Researcher: The target is a bacterial Type I restriction enzyme R protein N-terminal domain-containing protein.

Target sequence: MTLSTEDQVRDYAKEILGFDEIEENINQGTGQITTFNQLGFKEYSDKPDGWYLPKNMNDVAIILETKSEERDISKQIFIDELIKNIDIISSKYKKTIGILYNGKEIAIYKNKELIRVANKLQHMQ

Starting nanobody, numbered sequentially along the chain: QLQLVESGGGLVQAGGSMRLSCAASRNIDLALMGWHRQAPGKQRELVAKILLPFTSYADSVKGRFTISRDNTKNTVYLQMNSLKVEDTAVYYCAAGGFIGGFKYWGQGTQVTVSS

A model of the two together, with the target as the first chain:
Amino acid sequence: MTLSTEDQVRDYAKEILGFDEIEENINQGTGQITTFNQLGFKEYSDKPDGWYLPKNMNDVAIILETKSEERDISKQIFIDELIKNIDIISSKYKKTIGILYNGKEIAIYKNKELIRVANKLQHMQ
Amino acid sequence: QLQLVESGGGLVQAGGSMRLSCAASRNIDLALMGWHRQAPGKQRELVAKILLPFTSYADSVKGRFTISRDNTKNTVYLQMNSLKVEDTAVYYCAAGGFIGGFKYWGQGTQVTVSS
């Protein structure tokens, strides 16, 4: 498995989840240094690992947090990080999906409720 | 390569109901799935899409059509109620990655609504 670092996990999630596509009317990307303030959420210096932010605020917004492969994503401290990011984007979007991913397991939140845990991302290629 | 096969189309009277099915060759749990339709001489249009618990519908079908899926069968459904003649079209199942739009398309199934 070549997904041992958070950077590797983020790069793989970008490819598999489609964060690398350029779409009109959607601000999306991945990275380590983009703050929520830069994404239009005033005074938040927090930095999501991935974001999908439609111009239409009635559409679903998605936030991604990645951890290195050895991290247990069921730990509350990682969940709390994701929930904080969900709270930030909830100032603009009613429908949110949060994703917490470590290269082995994915946890998916509808708003702030865990709705899915899976052991492997499915590749559509 | 993901393969999508639609079924369930046919002839139906206005006011009637019909359910379309789309069988996928792979797990679709985290896939964007959708139904599009194309009437003769018209552009293909999105009818419904589903990503996890969230669904979205074209205004022309809201309240009449319901998209759903059964991940154990790798199948997506379109339940069409209160059908109108203007719903007549070829209906296509489509799939994409978690985000990023539809990349894979089925062959289509004809739905004909008679008055």

Modeller: Every structure and binding outcome discussed here is a computational prediction, not a measurement.

Researcher: The first trial puts lysine in place of Gly97, in the binder's CDR3. The glycine only grazes target Met124. What happens?

Modeller: The mutant is predicted to bind far more tightly and becomes the running best. Lys97 hydrogen-bonds to the backbone of target Glu15, lies against Leu17 and Gly18, and forms a salt bridge with Glu21. Elsewhere, binder Leu2 takes over from Tyr104 in bonding to the backbone of target Met124, and binder Gly100 gains a backbone hydrogen bond to target Glu23. A long, positive side chain probably reaches an acidic patch that glycine cannot.

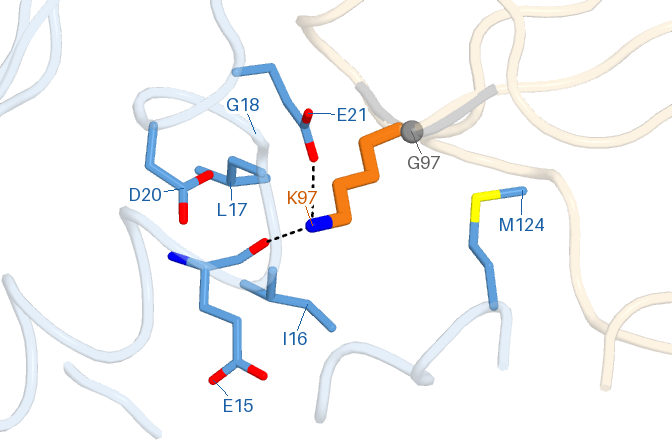
Lysine in place of Gly97, with the old residue gray, the new one orange, and target residues including Glu15, Leu17 and Glu21 blue. Each close-up shows one of several predicted models, with close polar atoms joined by dashes; the description keeps to bonds found in a majority of the models.

Researcher: Next come proline in place of Asp29 in CDR1 and threonine in place of Leu52 in CDR2. The aspartate forms a salt bridge with target Arg116, and the leucine rests on target Ile108 and Ile115.

Modeller: The pair is computed to be unfavorable and is dropped. Pro29 only brushes target Arg116, and Thr52 hardly reaches target Ile97 and Ile115. Losing either the charge pair or the hydrophobic packing could be responsible.

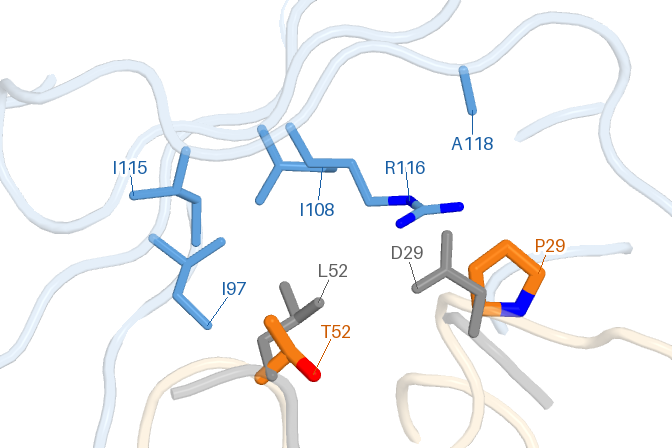
Proline in place of Asp29 and threonine in place of Leu52, near target Ile108, Ile115 and Arg116.

Researcher: What about tyrosine in place of Ile99 in CDR3? This isoleucine bonds backbone to backbone with target Leu17 and sits among target Gly18, Phe19, Tyr52 and Ile62.

Modeller: That design is predicted to bind more weakly, so isoleucine stays. Tyrosine keeps those contacts except Gly18, but the hydrogen bonds from binder Leu2 and Gly100 disappear. The ring may be too bulky for the site, shifting the binder.

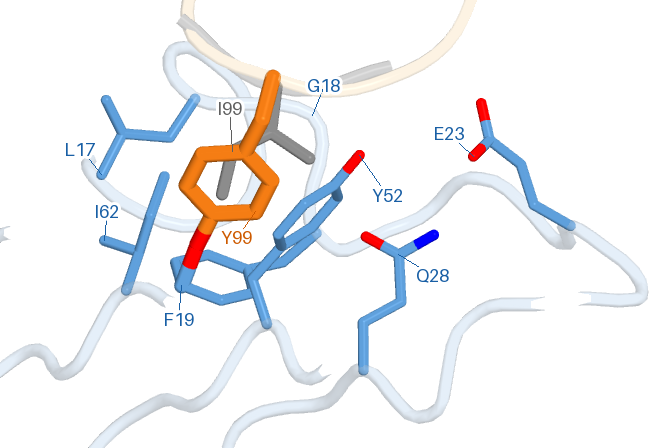
Tyrosine in place of Ile99, beside target Leu17, Phe19, Tyr52 and Ile62.

Researcher: And asparagine in place of Arg26 in CDR1? The arginine skims the target's tail, from Gln122 to Gln125.

Modeller: Predicted binding is about the same, and the mutation is not kept. Asn26 hydrogen-bonds to the backbone of target Met124, which apparently adds little.

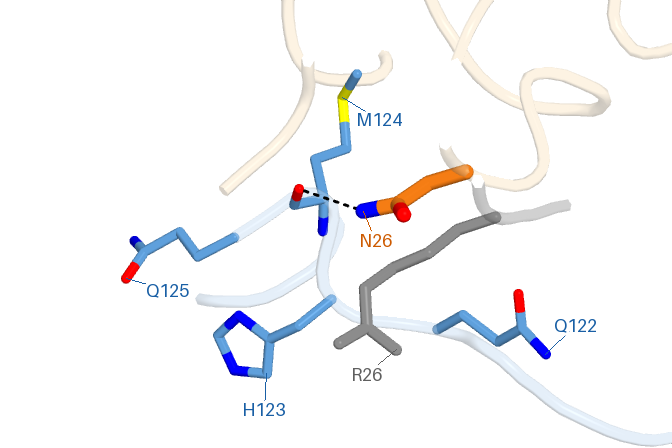
Asparagine in place of Arg26, along target Gln122 to Gln125.

Researcher: Now leucine in place of Lys97, the binder residue touching target Glu15, Leu17, Gly18 and Glu21?

Modeller: This is computed to be unfavorable, and lysine remains. Leu97 touches only target Gly18, with no hydrogen bond or salt bridge. That suggests the charged tip of lysine matters, beyond simply filling space.

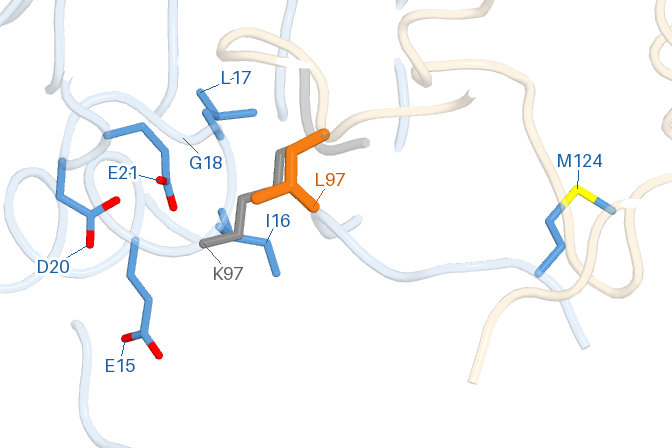
Leucine in place of Lys97, near target Glu15, Gly18 and Glu21.

Researcher: How does threonine do in place of Arg26, which has only glancing contact with the target's tail?

Modeller: It is computed to be roughly neutral, so arginine stays. Thr26 makes no lasting contact with the target, implying that the arginine's light touches contribute little.

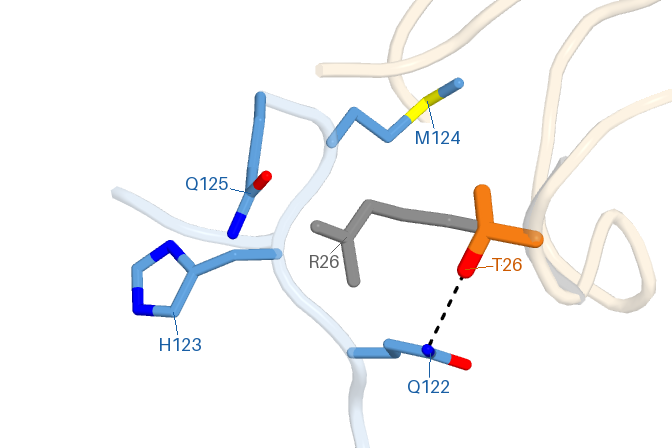
Threonine in place of Arg26, with target Gln122 to Gln125.

Researcher: The next trial has arginine in place of Leu32 in CDR1 and leucine in place of Phe98 in CDR3. Leu32 has no stable partner on the target, while Phe98 nestles against target Leu17, Ile62, Ile97 and Ile99.

Modeller: The double mutant is predicted to bind more tightly, and both mutations join the running best. Arg32 hydrogen-bonds to target Tyr52, while Leu98 retains only the packing against target Leu17. Binder Leu52 moves from target Ile115 to Ile97. The new polar bond may help, or the smaller leucine may let the loop settle, but the trial cannot separate them.

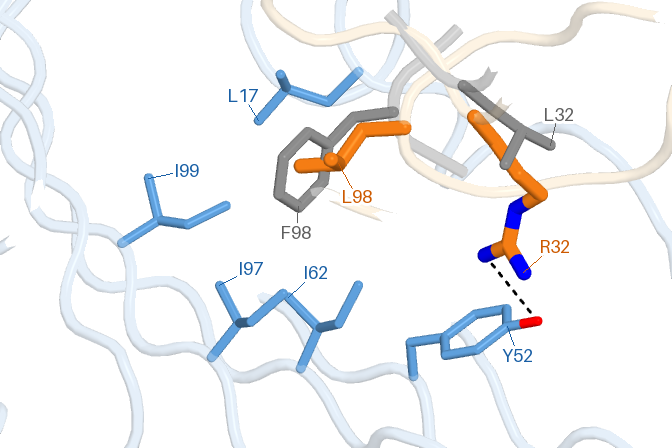
Arginine in place of Leu32 and leucine in place of Phe98, near target Leu17, Tyr52 and Ile62.

Researcher: In this running best, binder Arg26 bonds to the backbone of target His123 and leans on Met124. What does asparagine in place of Arg26 do here?

Modeller: Predicted binding is essentially unchanged, and arginine is retained. Asn26 only grazes those two target residues, so even the arginine's firmer contacts seem dispensable.

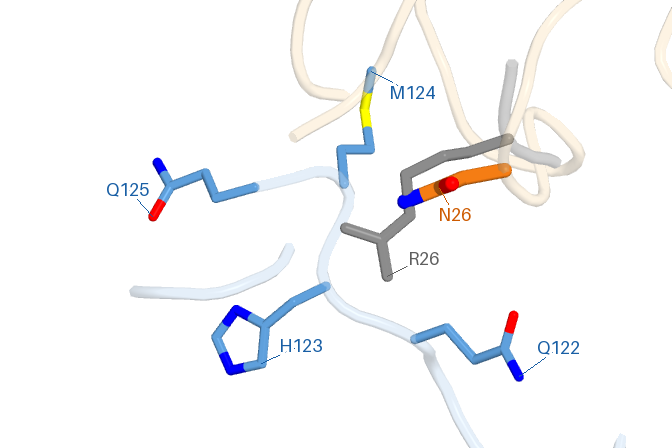
Asparagine in place of Arg26, beside target His123 and Met124.

Researcher: Take glycine in place of Leu30 with lysine in place of Arg32, both in CDR1. The leucine covers target Ile108, and the arginine bonds to target Tyr52.

Modeller: Together they are computed to be unfavorable, and neither is kept. Both contacts vanish, leaving Gly30 faintly touching target Arg116 and Lys32 faintly touching target Glu23. Glycine offers no hydrophobic side chain, and lysine may lack arginine's reach and bonding geometry. Either could explain the decline.

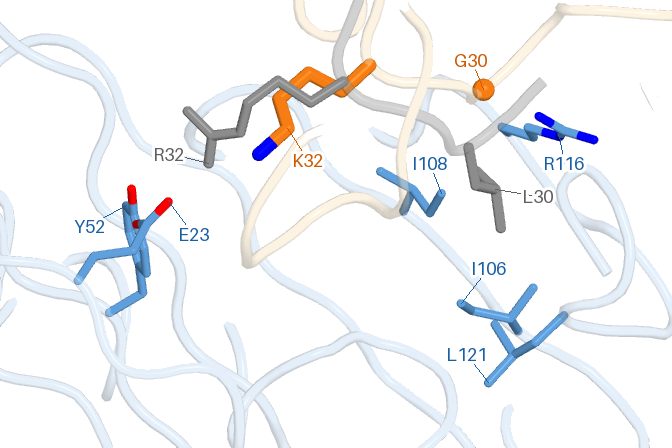
Glycine in place of Leu30 and lysine in place of Arg32, with target Glu23, Tyr52, Ile108 and Arg116.

Researcher: In CDR3, what about valine in place of Ile99 and asparagine in place of Gly100? The isoleucine still occupies the site around target Phe19, Tyr52 and Ile62, and the glycine brushes target Gly18, Glu21, Glu23 and Tyr52.

Modeller: The combination is computed to be about neutral, so the running best stands. Val99 keeps the backbone bond to target Leu17 but loses Ile62. Asn100 hydrogen-bonds to target Glu21, while binder Lys97 loses its salt bridge to that residue. Gains and losses may cancel.

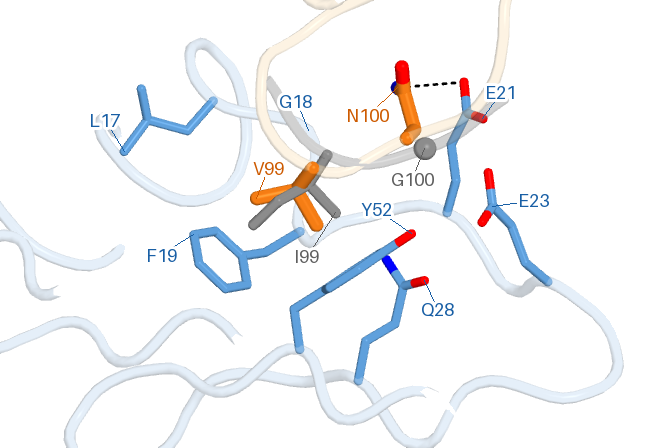
Valine in place of Ile99 and asparagine in place of Gly100, near target Leu17, Phe19, Glu21 and Tyr52.

Researcher: Then serine in place of Phe54 in CDR2, whose ring lies against target Val60, Lys95, Ile97 and Lys110?

Modeller: The mutant is predicted to bind far more weakly and is discarded. Ser54 manages only a slight touch on target Val60, and binder Leu51 loses its contact with target Ile97. The ring probably covers a nonpolar patch, including the lysines' hydrocarbon stems, that a small polar serine leaves exposed.

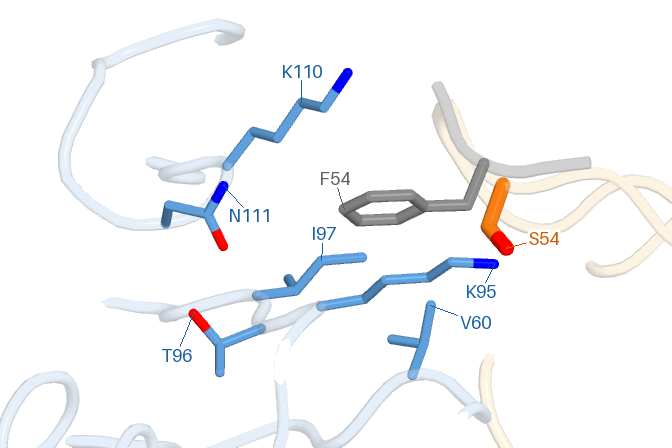
Serine in place of Phe54, facing target Val60, Lys95, Ile97 and Lys110.

Researcher: Next is alanine in place of Ile99. The binder's isoleucine has its backbone bond to target Leu17 and contacts Gly18, Phe19, Tyr52 and Ile62.

Modeller: This is computed to be strongly favorable, giving a new running best. Ala99 keeps the bond to target Leu17, still touches Phe19 and Tyr52, and adds a backbone hydrogen bond to Gln28. Binder Leu98 also gains a backbone bond with target Leu17, binder Arg32 settles against target Tyr52, and binder Lys49 pairs with target Asp59. A smaller side chain likely lets the loop's backbone fit more closely, outweighing the salt bridges that binder Lys97 and Lys103 lose with target Glu21.

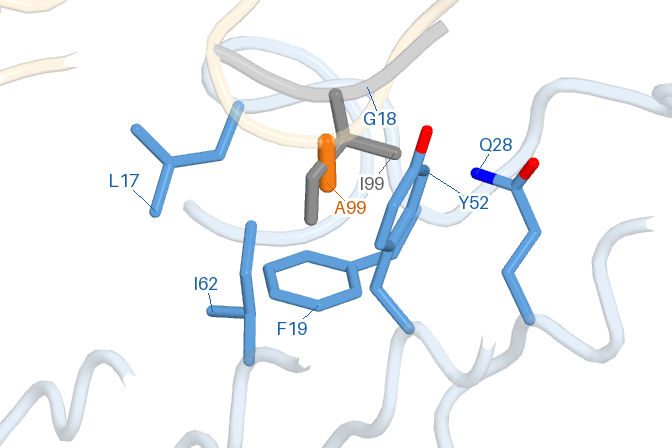
Alanine in place of Ile99, among target Leu17, Phe19, Gln28 and Tyr52.

Researcher: What follows from glycine in place of Lys97 plus isoleucine in place of Ala99? The lysine now contacts target Glu15, Leu17, Gly18 and Met124, and the alanine contacts target Leu17, Phe19, Gln28 and Tyr52.

Modeller: That design is predicted to bind much more weakly and is set aside. Gly97 merely grazes target Met124, and binder Ile99 regains target Ile62 but lacks the bond to Gln28. Binder Leu2 and Arg26 also lose contacts with target Met124. The result fits the earlier separate gains at both positions, though it doesn't apportion the loss.

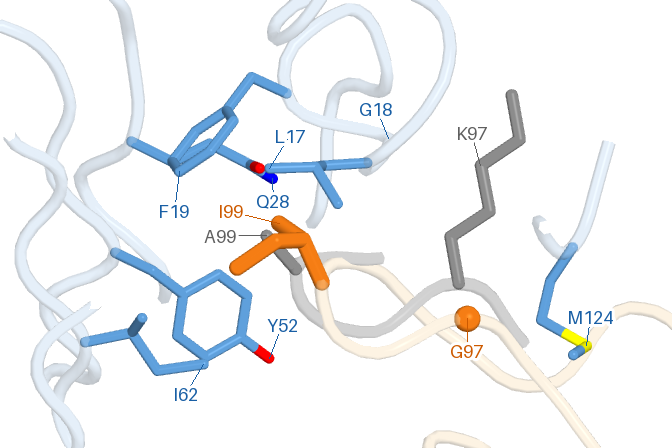
Glycine in place of Lys97 and isoleucine in place of Ala99, with target Leu17, Gln28, Ile62 and Met124.

Researcher: And lysine in place of Ala99 with aspartate in place of Gly100? The alanine has those same contacts, while the glycine lightly touches target Leu17, Gly18, Glu21 and Tyr52.

Modeller: The pair is computed to be highly unfavorable and is not kept. The binder's placement is too uncertain for contacts to explain why. Lysine might crowd the alanine's site, or aspartate might repel target Glu21 and Glu23, but both ideas are conjecture.

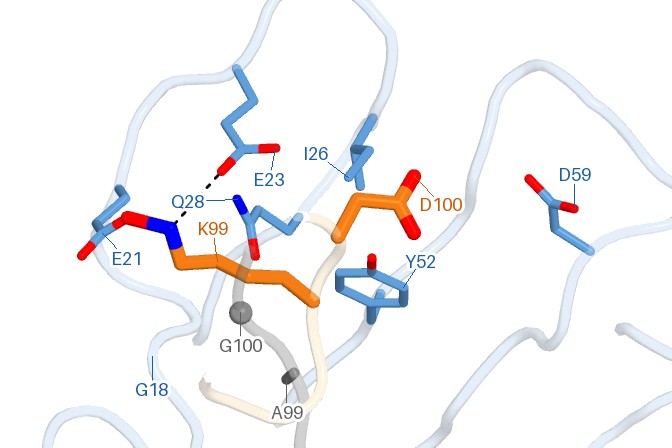
Lysine in place of Ala99 and aspartate in place of Gly100, with target Glu21, Glu23, Gln28 and Tyr52.

Researcher: Further along CDR3, how about alanine in place of Gly101, whose backbone hydrogen-bonds to target Glu21?

Modeller: It is predicted to bind about as tightly, so glycine stays. Ala101 keeps that bond and adds a backbone bond and packing with target Glu23, while binder Lys103 switches its salt bridge from target Glu23 to Glu21. The methyl group seems to fit without a net benefit.

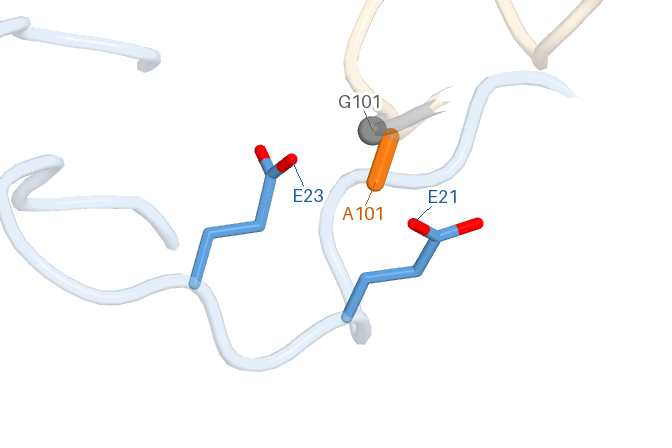
Alanine in place of Gly101, beside target Glu21 and Glu23.

Researcher: In CDR2, consider tryptophan in place of Leu52, which currently rests on target Ile97.

Modeller: The mutation is computed to be unfavorable, and leucine remains. Trp52 lies against target Ile115 instead. Other binder residues gain contacts, so contacts alone don't explain the decline. The large ring may suit this surface less well than a medium-sized aliphatic chain.

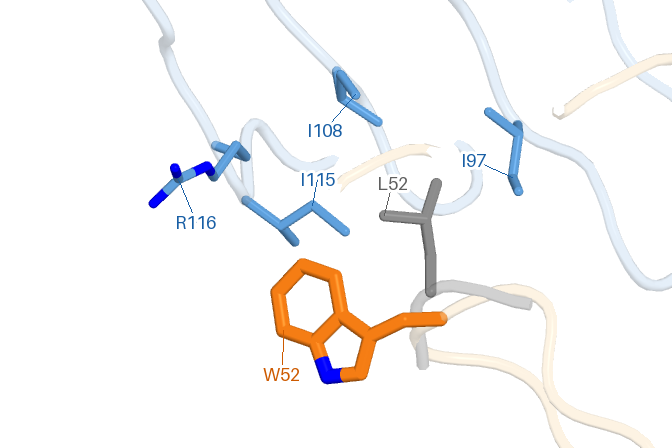
Tryptophan in place of Leu52, near target Ile97, Ile108 and Ile115.

Researcher: Its neighbor also rests on target Ile97. What does isoleucine in place of Leu51 do?

Modeller: Predicted binding stays about level, and the running best is unchanged. Ile51 contacts target Val60 instead, and binder Leu98 trades target Ile62 and Ile99 for Leu17. These look like equivalent hydrophobic arrangements.

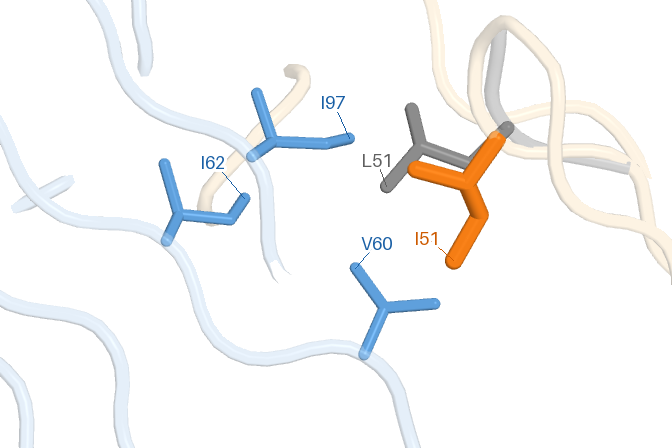
Isoleucine in place of Leu51, with target Val60, Ile62 and Ile97.

Researcher: What about arginine in place of Lys97? The binder's lysine bonds to the backbone of target Glu15 and lies along Leu17, Gly18 and Met124.

Modeller: The swap is computed to be about neutral, so lysine is kept. Arg97 preserves those contacts and adds salt bridges with target Asp20 and Glu21. Either long, positive side chain seems to serve, and the extra charge pairs bring no evident gain.

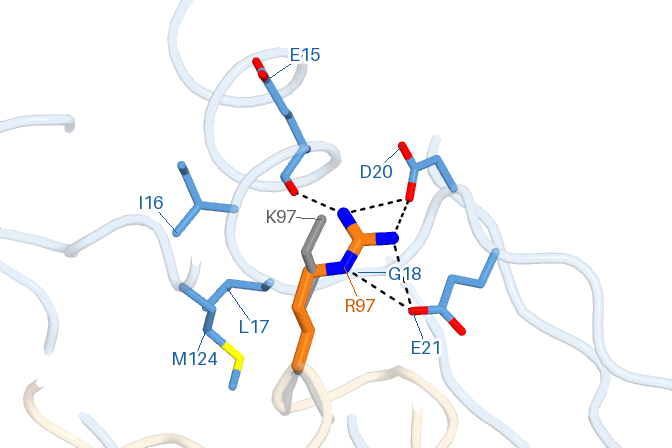
Arginine in place of Lys97, near target Glu15, Asp20, Glu21 and Met124.

Researcher: Which design is best overall?

Modeller: It has arginine in place of Leu32, lysine in place of Gly97, leucine in place of Phe98 and alanine in place of Ile99. It is predicted to bind far more tightly than the start, with a confidently modelled interface.

Final sequence: QLQLVESGGGLVQAGGSMRLSCAASRNIDLARMGWHRQAPGKQRELVAKILLPFTSYADSVKGRFTISRDNTKNTVYLQMNSLKVEDTAVYYCAAGKLAGGFKYWGQGTQVTVSS

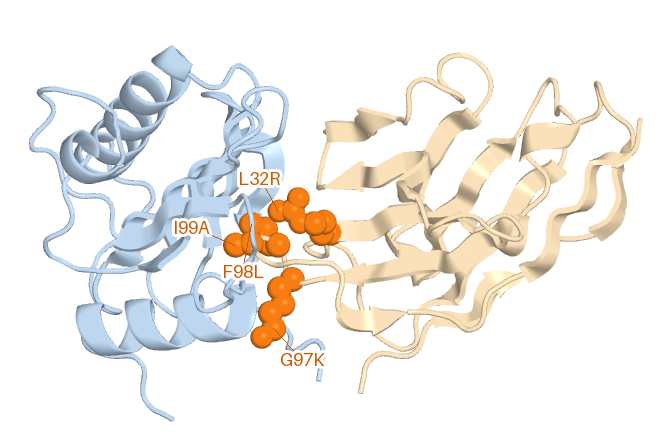
The whole final complex, with the target pale blue, the binder pale orange and the side chains that differ from the start as orange spheres.

Researcher: What does this target want from a binder?

Modeller: The predictions favor a CDR3 whose backbone bonds to target Leu17. Binder position 97 does best with a long, positive side chain that reaches the backbone of target Glu15, and position 99 with a small alanine against target Phe19 and Tyr52. Binder Arg32 and Leu98 are favored as a pair, their separate roles unresolved.

In CDR2, they favor the aromatic Phe54 over the patch around target Val60 and Ile97, with medium-sized aliphatic residues at binder positions 51 and 52. Binder Asp29 facing target Arg116 and binder Leu30 on target Ile108 look worth keeping, though each changes only alongside another mutation. Binder position 26 tolerates the polar residues tried, and 101 accepts alanine.

The predictions argue against glycine or leucine at binder position 97, bulky residues at 99, lysine at 99 combined with aspartate at 100, serine at 54 and tryptophan at 52. Added contacts alone often leave predicted binding unchanged, so matching each side chain's size and chemistry to its site appears to matter more.